The target was a nucleic acid binding transcriptional terminator from Helicobacter.

Target sequence: MKKEKSVIVRFYSAKSIRMCITCKNRFLQSKLIRFKAGETKLSPYNGIGRSFYICNECLIKPKTVNHIKKYIKHNEDIKEQLKEITQIWQVSKK

Starting nanobody, numbered sequentially along the chain: QVQLQESGGGLVQAGGSLRLSCAASGSNIRNGFMGWYRQAPGKQREFVAISYDGGARYAGSVKGRFTISRDNAKNTVYLQMNSLEPEDTAVYYCNVWDNGDKYWGQGTQVTVSA

Structure prediction before any mutation:
Amino acid sequence: MKKEKSVIVRFYSAKSIRMCITCKNRFLQSKLIRFKAGETKLSPYNGIGRSFYICNECLIKPKTVNHIKKYIKHNEDIKEQLKEITQIWQVSKK
Amino acid sequence: QVQLQESGGGLVQAGGSLRLSCAASGSNIRNGFMGWYRQAPGKQREFVAISYDGGARYAGSVKGRFTISRDNAKNTVYLQMNSLEPEDTAVYYCNVWDNGDKYWGQGTQVTVSA
């Protein structure tokens, strides 16, 4: 049972191509983790406002923290915040 | 301030079904991560499922048996649990992310008897 049909109007964004902020490679949006931009803490995207994307391989790269700093206003604990989100994403399956 | 109220737990025989609910109130909740974790006696809390803007993800041990859904108008997330097994016995916790902060419910007990 799938919930893709409950978001059919948003179906176009699921087929969109986006760029990982770290490696700059292009991926289907569904292959990327989406984060909310402009906040004081790193957070998963919540459906509102600007966002940025990171691919699975770049989540664990040390340099990714530096790229995230361009999108987050207060970045004291980006490394720990990214680790937590990465753990959820990598242990979960569609 | 976000408050989470879980319901729907209980005792069920193996093979049965339960539906958990988690209603969020207080602050405005967005379409971020809302989900479920569980903790069995003597074990660490483990991930079960999340709903997010764009879909849902599941732990491998529950995929195909559990379905997460969300009603944004009611700020509520649901967990439909089918084909329950004794190994699913745990306290189930609702979890919500709001602008980088994480909130937890008090938990609801699910007990699956053989």

All structures and outcomes here were computed, and none was tested experimentally.

The first mutant changed aspartate 53 to tyrosine and arginine 57 to glutamate, both in CDR2. Asp53 only grazed the target's Tyr45, whereas Arg57 lay along target Trp89 and Ser92 to Lys94, hydrogen bonding to Trp89 and Ser92. Checked in silico, this looked like a large downgrade. No reliable pose emerged. Glutamate cannot donate arginine's hydrogen bonds, a plausible cause, though Tyr53 may have contributed.

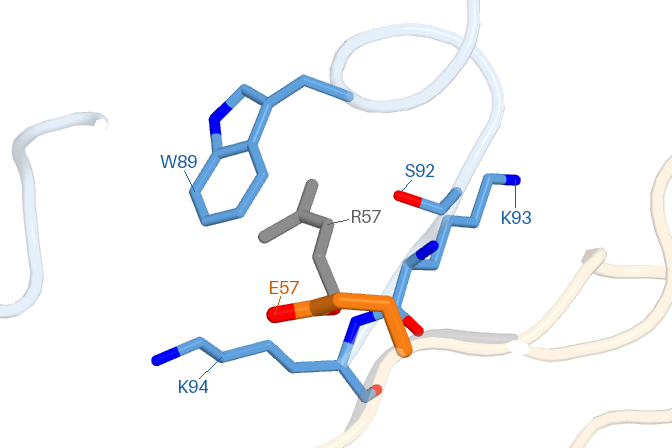
Arginine 57 to glutamate, laid onto the earlier pose near target Trp89 and Ser92 to Lys94, with the old side chain gray, the new orange and target residues blue. These views use one predicted model apiece and draw its polar contacts as dashes; the text counts only contacts that most of the models share.

In CDR1, arginine 30 went to lysine and glycine 32 to asparagine. Arg30 rested against target Asn46 and Ile48, and Gly32 brushed Tyr45 and Asn46. The pair probably impaired binding severely. The nanobody could not be placed with confidence, perhaps because the loop needed glycine's flexibility or arginine's broader tip.

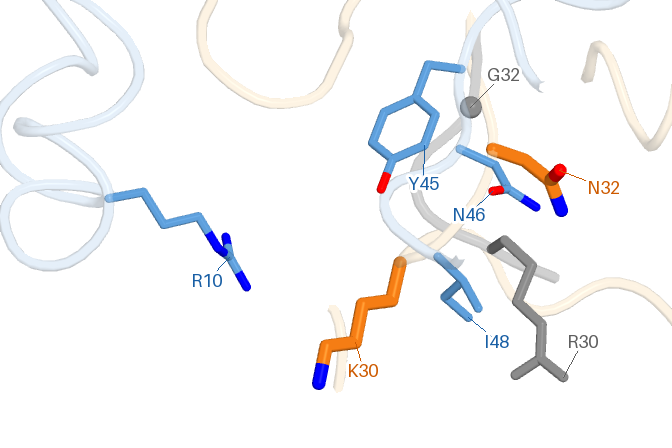
Arginine 30 to lysine and glycine 32 to asparagine, laid onto the earlier pose near target Tyr45, Asn46 and Ile48.

Next came phenylalanine 33 to tyrosine in CDR1, with lysine 102 to arginine in CDR3. Phe33 sat on target Pro44, and Lys102 formed a salt bridge with target Glu84. This mutant was dropped, with weaker predicted binding. Tyr33 added contact with target Tyr45, but Arg102 lost the salt bridge, and the backbone bond from Asn31 to target Asn46 disappeared. Either conservative change may have disturbed the fit.

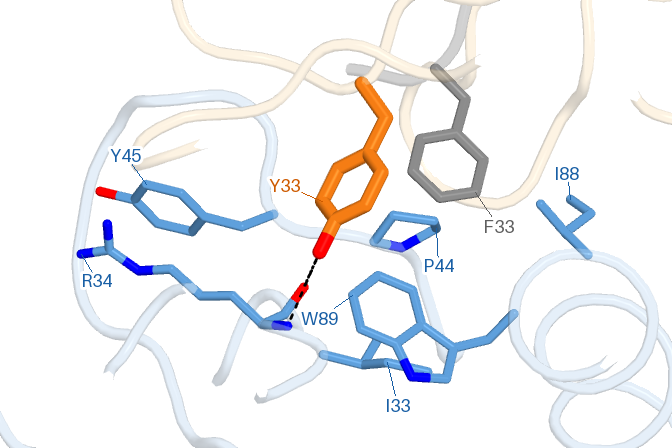
Phenylalanine 33 to tyrosine, with target Ile33, Pro44, Tyr45 and Trp89.

The next mutant took glycine 54 to threonine in CDR2 and glycine 100 to serine in CDR3. Gly54 had no steady contact, and Gly100's backbone hydrogen bonded to target Ser43. Set beside the baseline, it was predicted to bind far tighter, and both mutations were kept. The pose shifted: Thr54 touched target Ser30 and bonded to its backbone, Ser100 leaned on target Lys41, and Phe33 reached target Ile33. The added anchor and repacking may explain the gain, but neither mutation could be credited alone.

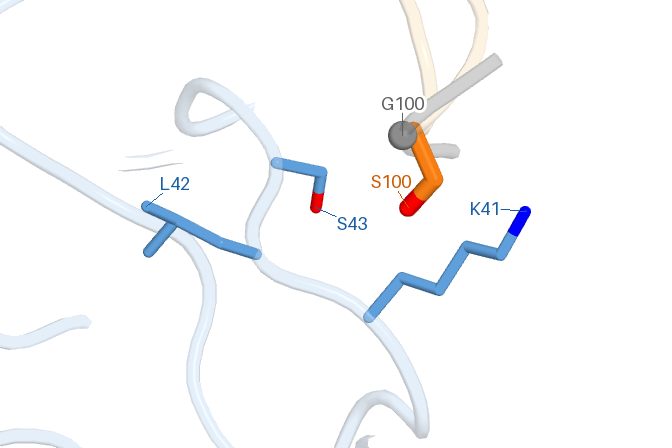
Glycine 100 to serine, with target Lys41, Leu42 and Ser43.

Serine 100, resting against target Lys41, was then changed to tyrosine. Against the baseline, it likely lost by a wide margin. Tyr100 kept the Lys41 contact and added a hydrogen bond to target Glu39, so the contacts did not explain the loss. A rigid ring may have been awkward in this loop.

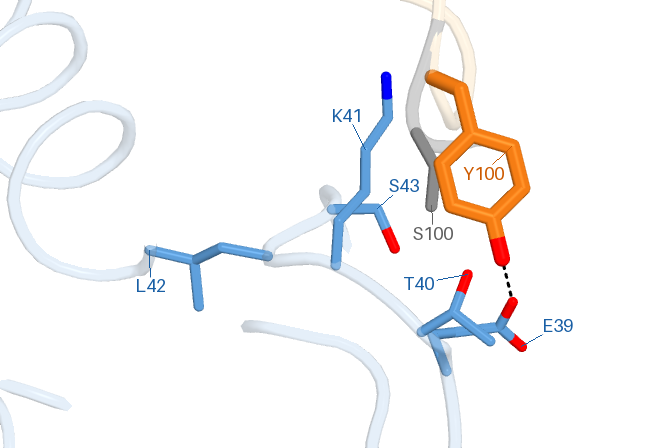
Serine 100 to tyrosine, with target Glu39 to Ser43.

Phenylalanine 33 to alanine was paired with arginine 57 to tyrosine. Phe33 by now nestled among target Ile33, Phe35, Pro44 and Ile85, while Arg57 lay against target Trp89, Ser92 and Lys93 and hydrogen bonded to Ser92. In silico, this looked like a major step down. No convincing complex formed. Alanine would leave the hydrophobic patch unfilled and tyrosine could not reproduce arginine's bonding, and either might have sufficed.

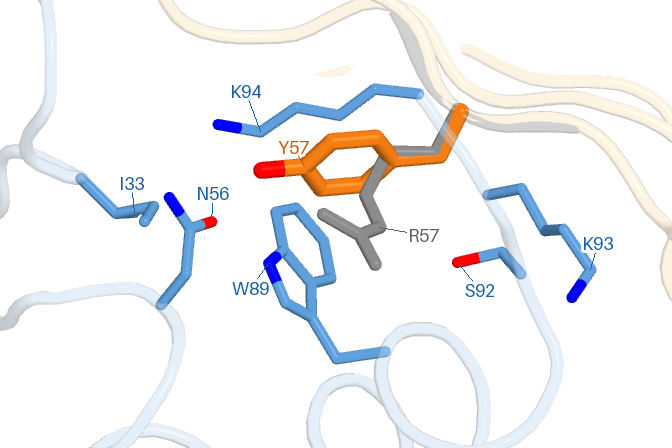
Arginine 57 to tyrosine, laid onto the earlier pose near target Trp89 and Ser92 to Lys94.

Serine 100, still against target Lys41, was next changed to isoleucine. This probably weakened binding greatly. The model found no dependable pose. Taken with tyrosine, that suggested bulk near the backbone was unwelcome beside this polar stretch of target.

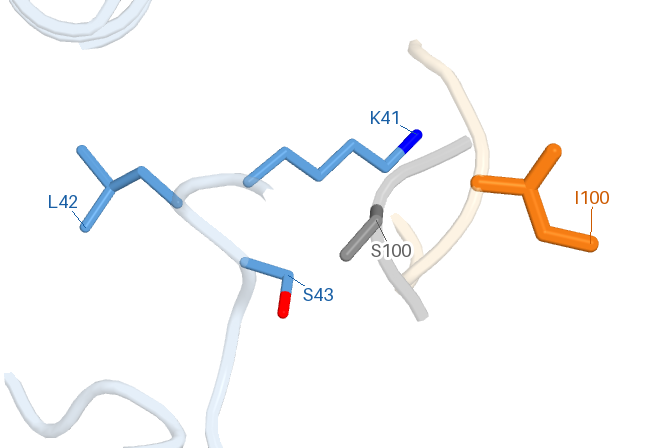
Serine 100 to isoleucine, with target Lys41, Leu42 and Ser43.

Back in CDR1, glycine 32 became aspartate and phenylalanine 33 tryptophan. Gly32 skimmed target Pro44, and Phe33 filled the adjoining hydrophobic patch. The mutant was discarded, with far worse predicted binding. Its placement was uncertain. Tryptophan may have overfilled the patch, or the loop may have resented losing its glycine.

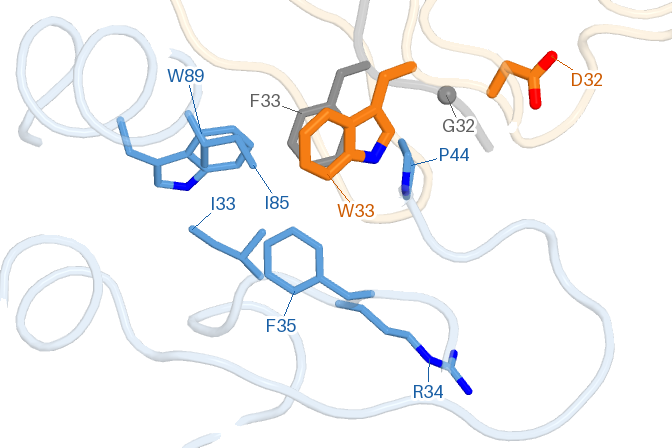
Glycine 32 to aspartate and phenylalanine 33 to tryptophan, with target Ile33, Phe35, Pro44 and Ile85.

Aspartate 98, a CDR3 residue with no steady target contact, was changed to valine. Compared with the baseline, this mutant was expected to bind tighter, and it was carried forward. Val98 made no steady contact either, but the backbone of Ser100 gained a hydrogen bond to target Ser43. The effect was presumably indirect, through loop shape or removal of a charge.

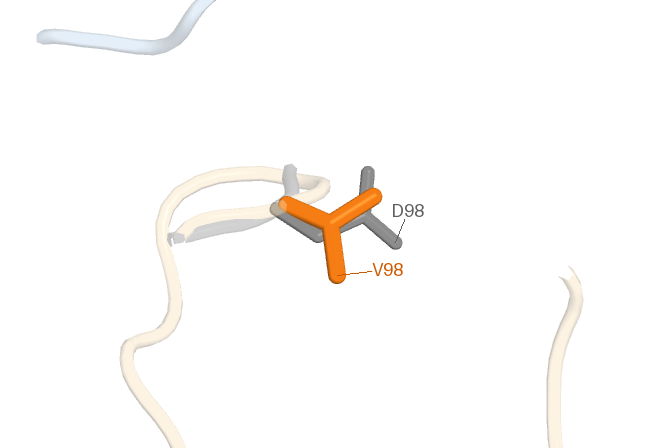
Aspartate 98 to valine, with no target residue close enough to draw.

Asparagine 31 in CDR1, which lay against target Asn46 and hydrogen bonded to its backbone, was changed to aspartate. It likely lost heavily to the baseline on binding. No trustworthy pose remained. Aspartate has nearly the same shape but is charged and lacks the amide donor, so that donor probably mattered.

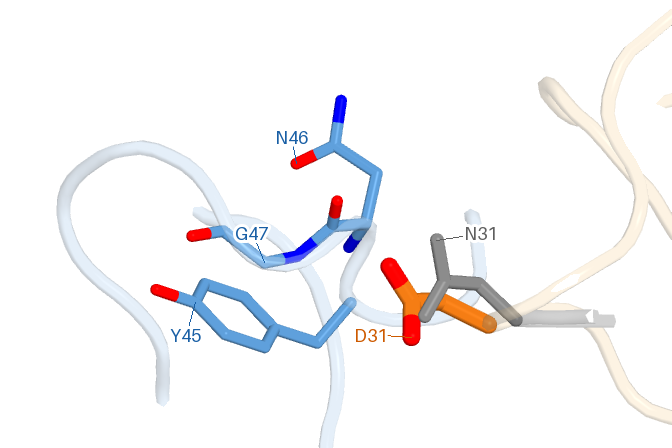
Asparagine 31 to aspartate, with target Tyr45, Asn46 and Gly47.

Alanine 56 to serine in CDR2 came with asparagine 99 to glycine in CDR3. Ala56 grazed target Lys93 and Lys94, and Asn99 grazed target Ser43. Computationally this looked like a wash, and the baseline stood. Both new residues stayed peripheral. The hydrogen bonds from Thr54 to target Ser30 and from Ser100 to target Ser43 vanished, so these bonds apparently did not decide the outcome on their own.

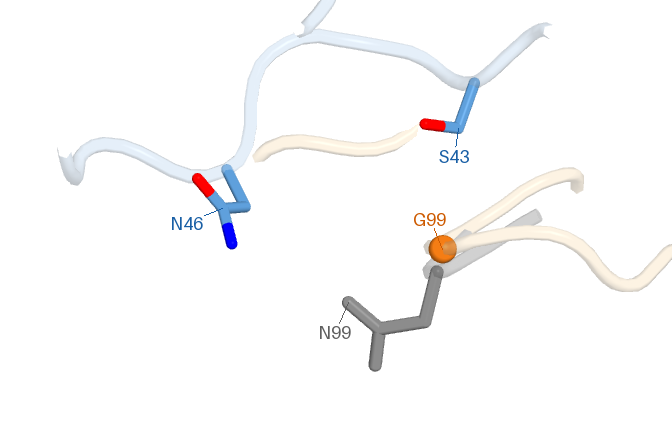
Asparagine 99 to glycine, with target Ser43 and Asn46.

Tyrosine 58 in CDR2, whose backbone bonded to that of target Lys93, was changed to leucine. This probably impaired binding badly. Leu58 had no steady contact, Thr54 left target Ser30, and framework Phe47 left target Ser92. Although the bond had been a backbone one, the tyrosine ring may have held CDR2 in position to make it.

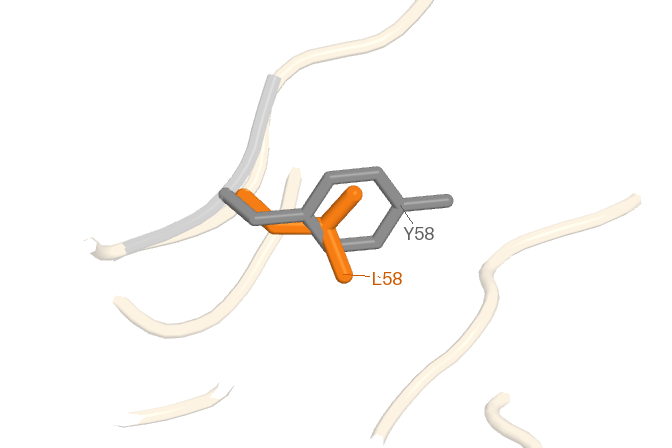
Tyrosine 58 to leucine, with the old binder laid onto the new pose and no target residue close enough to draw.

Alanine 56 then went to threonine, alongside aspartate 101 to alanine in CDR3. Ala56 brushed target Lys93 and Lys94, and Asp101, once salt-bridged to target Lys41, now only skimmed it. This was a keeper, with better predicted binding, and became the baseline. Thr56 remained marginal, Ala101 made no steady contact and Ser100 left Lys41, but Trp97 gained a hydrogen bond to the backbone of target Leu42. CDR3 may have settled more favorably, though the two mutations were not separated.

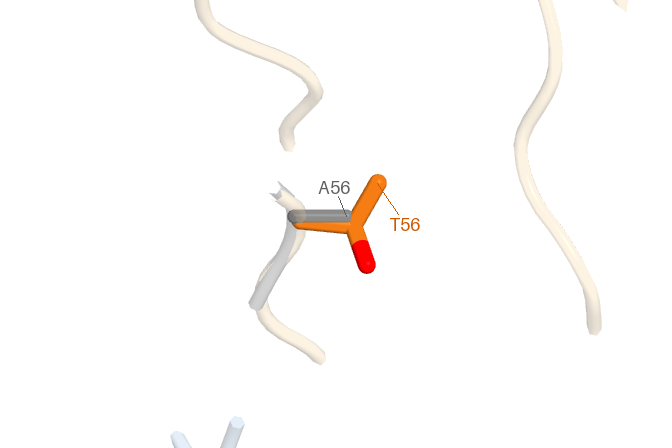
Alanine 56 to threonine, with no target residue close enough to draw.

Serine 100, now holding target Ser43 through its backbone, was changed to glutamine. Mutant and baseline were predicted to bind about equally, so serine stayed. Gln100 kept that bond and added others to target Glu39, Thr40 and Lys41. A flexible polar chain seemed to fit where tyrosine and isoleucine had not, but its exposed bonds may merely have replaced bonds to water.

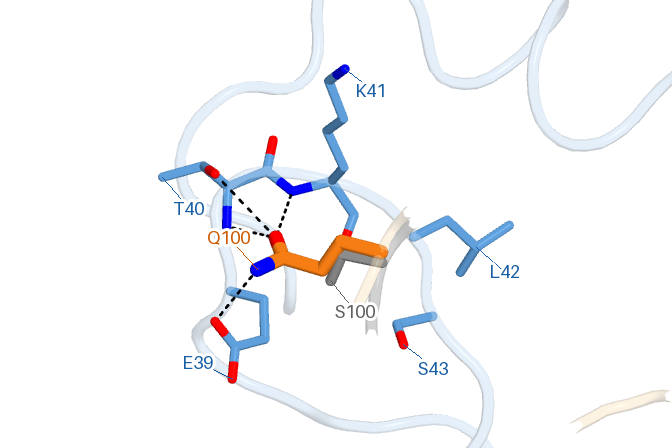
Serine 100 to glutamine, with target Glu39 to Ser43.

Tyrosine 52 in CDR2, which lay against target Trp89, was changed to phenylalanine. Against the baseline, it likely lost on binding. Phe52 kept Trp89 and also touched target Ile33, so the contacts offered no explanation. The hydroxyl may have suited a partly exposed site or supported the loop.

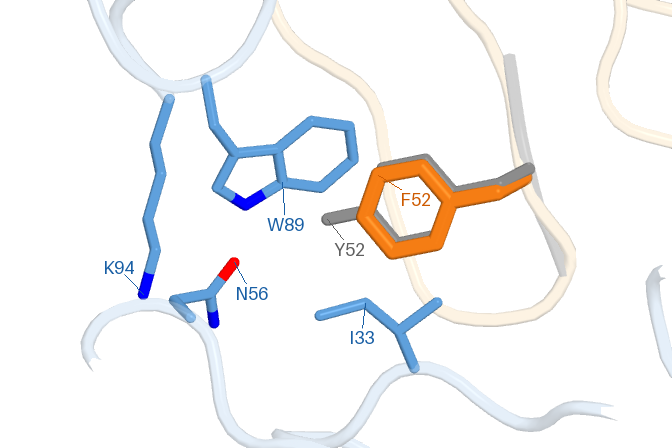
Tyrosine 52 to phenylalanine, with target Ile33, Asn56, Trp89 and Lys94.

In CDR3, valine 98 to tyrosine was combined with asparagine 99 to leucine. Both old residues lightly touched target Ser43, and Asn99 also brushed Asn46. Checked in silico, the pair looked like a downgrade. Leu99 leaned on Asn46 and Tyr98 made no steady contact, while Trp97 and Ser100 lost their hydrogen bonds to target Leu42 and Ser43. The added bulk may have displaced the loop.

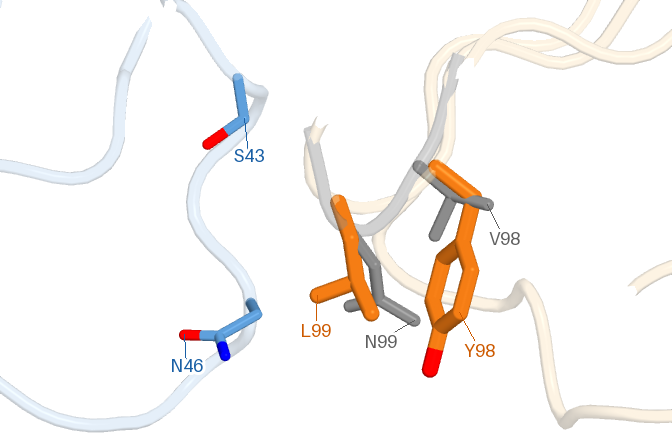
Valine 98 to tyrosine and asparagine 99 to leucine, with target Ser43 and Asn46.

The best design therefore carried glycine 54 to threonine, alanine 56 to threonine, aspartate 98 to valine, glycine 100 to serine and aspartate 101 to alanine. Its modelled interface was confident, and it was predicted to bind far better than the start.

Final sequence: QVQLQESGGGLVQAGGSLRLSCAASGSNIRNGFMGWYRQAPGKQREFVAISYDTGTRYAGSVKGRFTISRDNAKNTVYLQMNSLEPEDTAVYYCNVWVNSAKYWGQGTQVTVSA

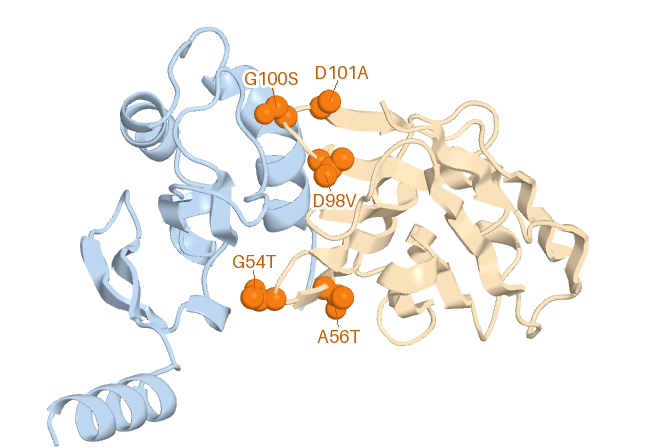
The final complex, with the target pale blue, the nanobody pale orange and the mutated side chains as orange spheres.

The predictions favored an aromatic core: the nanobody's Phe33 and Trp97 over target Phe35, Pro44 and Ile85, with Phe47, Ile50 and Tyr52 covering target Ile88 and Trp89. Around it they favored well-placed polar groups, namely the Asn31 amide at target Asn46, Thr54 at target Ser30, Arg57 at target Asn56 and Ser92, and Tyr37 and Lys102 at target Glu84. Tyr58 and Lys63 held the backbone of the target's tail at Lys93 and Lys94. In CDR3, the preference was for modest, uncharged residues at 98 and 101 and serine or glutamine at 100.

The changes to avoid, on these predictions, were aspartate at 31, phenylalanine at 52, leucine at 58, and tyrosine or isoleucine at 100. Replacing Gly32, Phe33 or Arg57 also always fared worse, though each was tested only alongside another mutation. Extra contacts alone were a poor guide to predicted binding.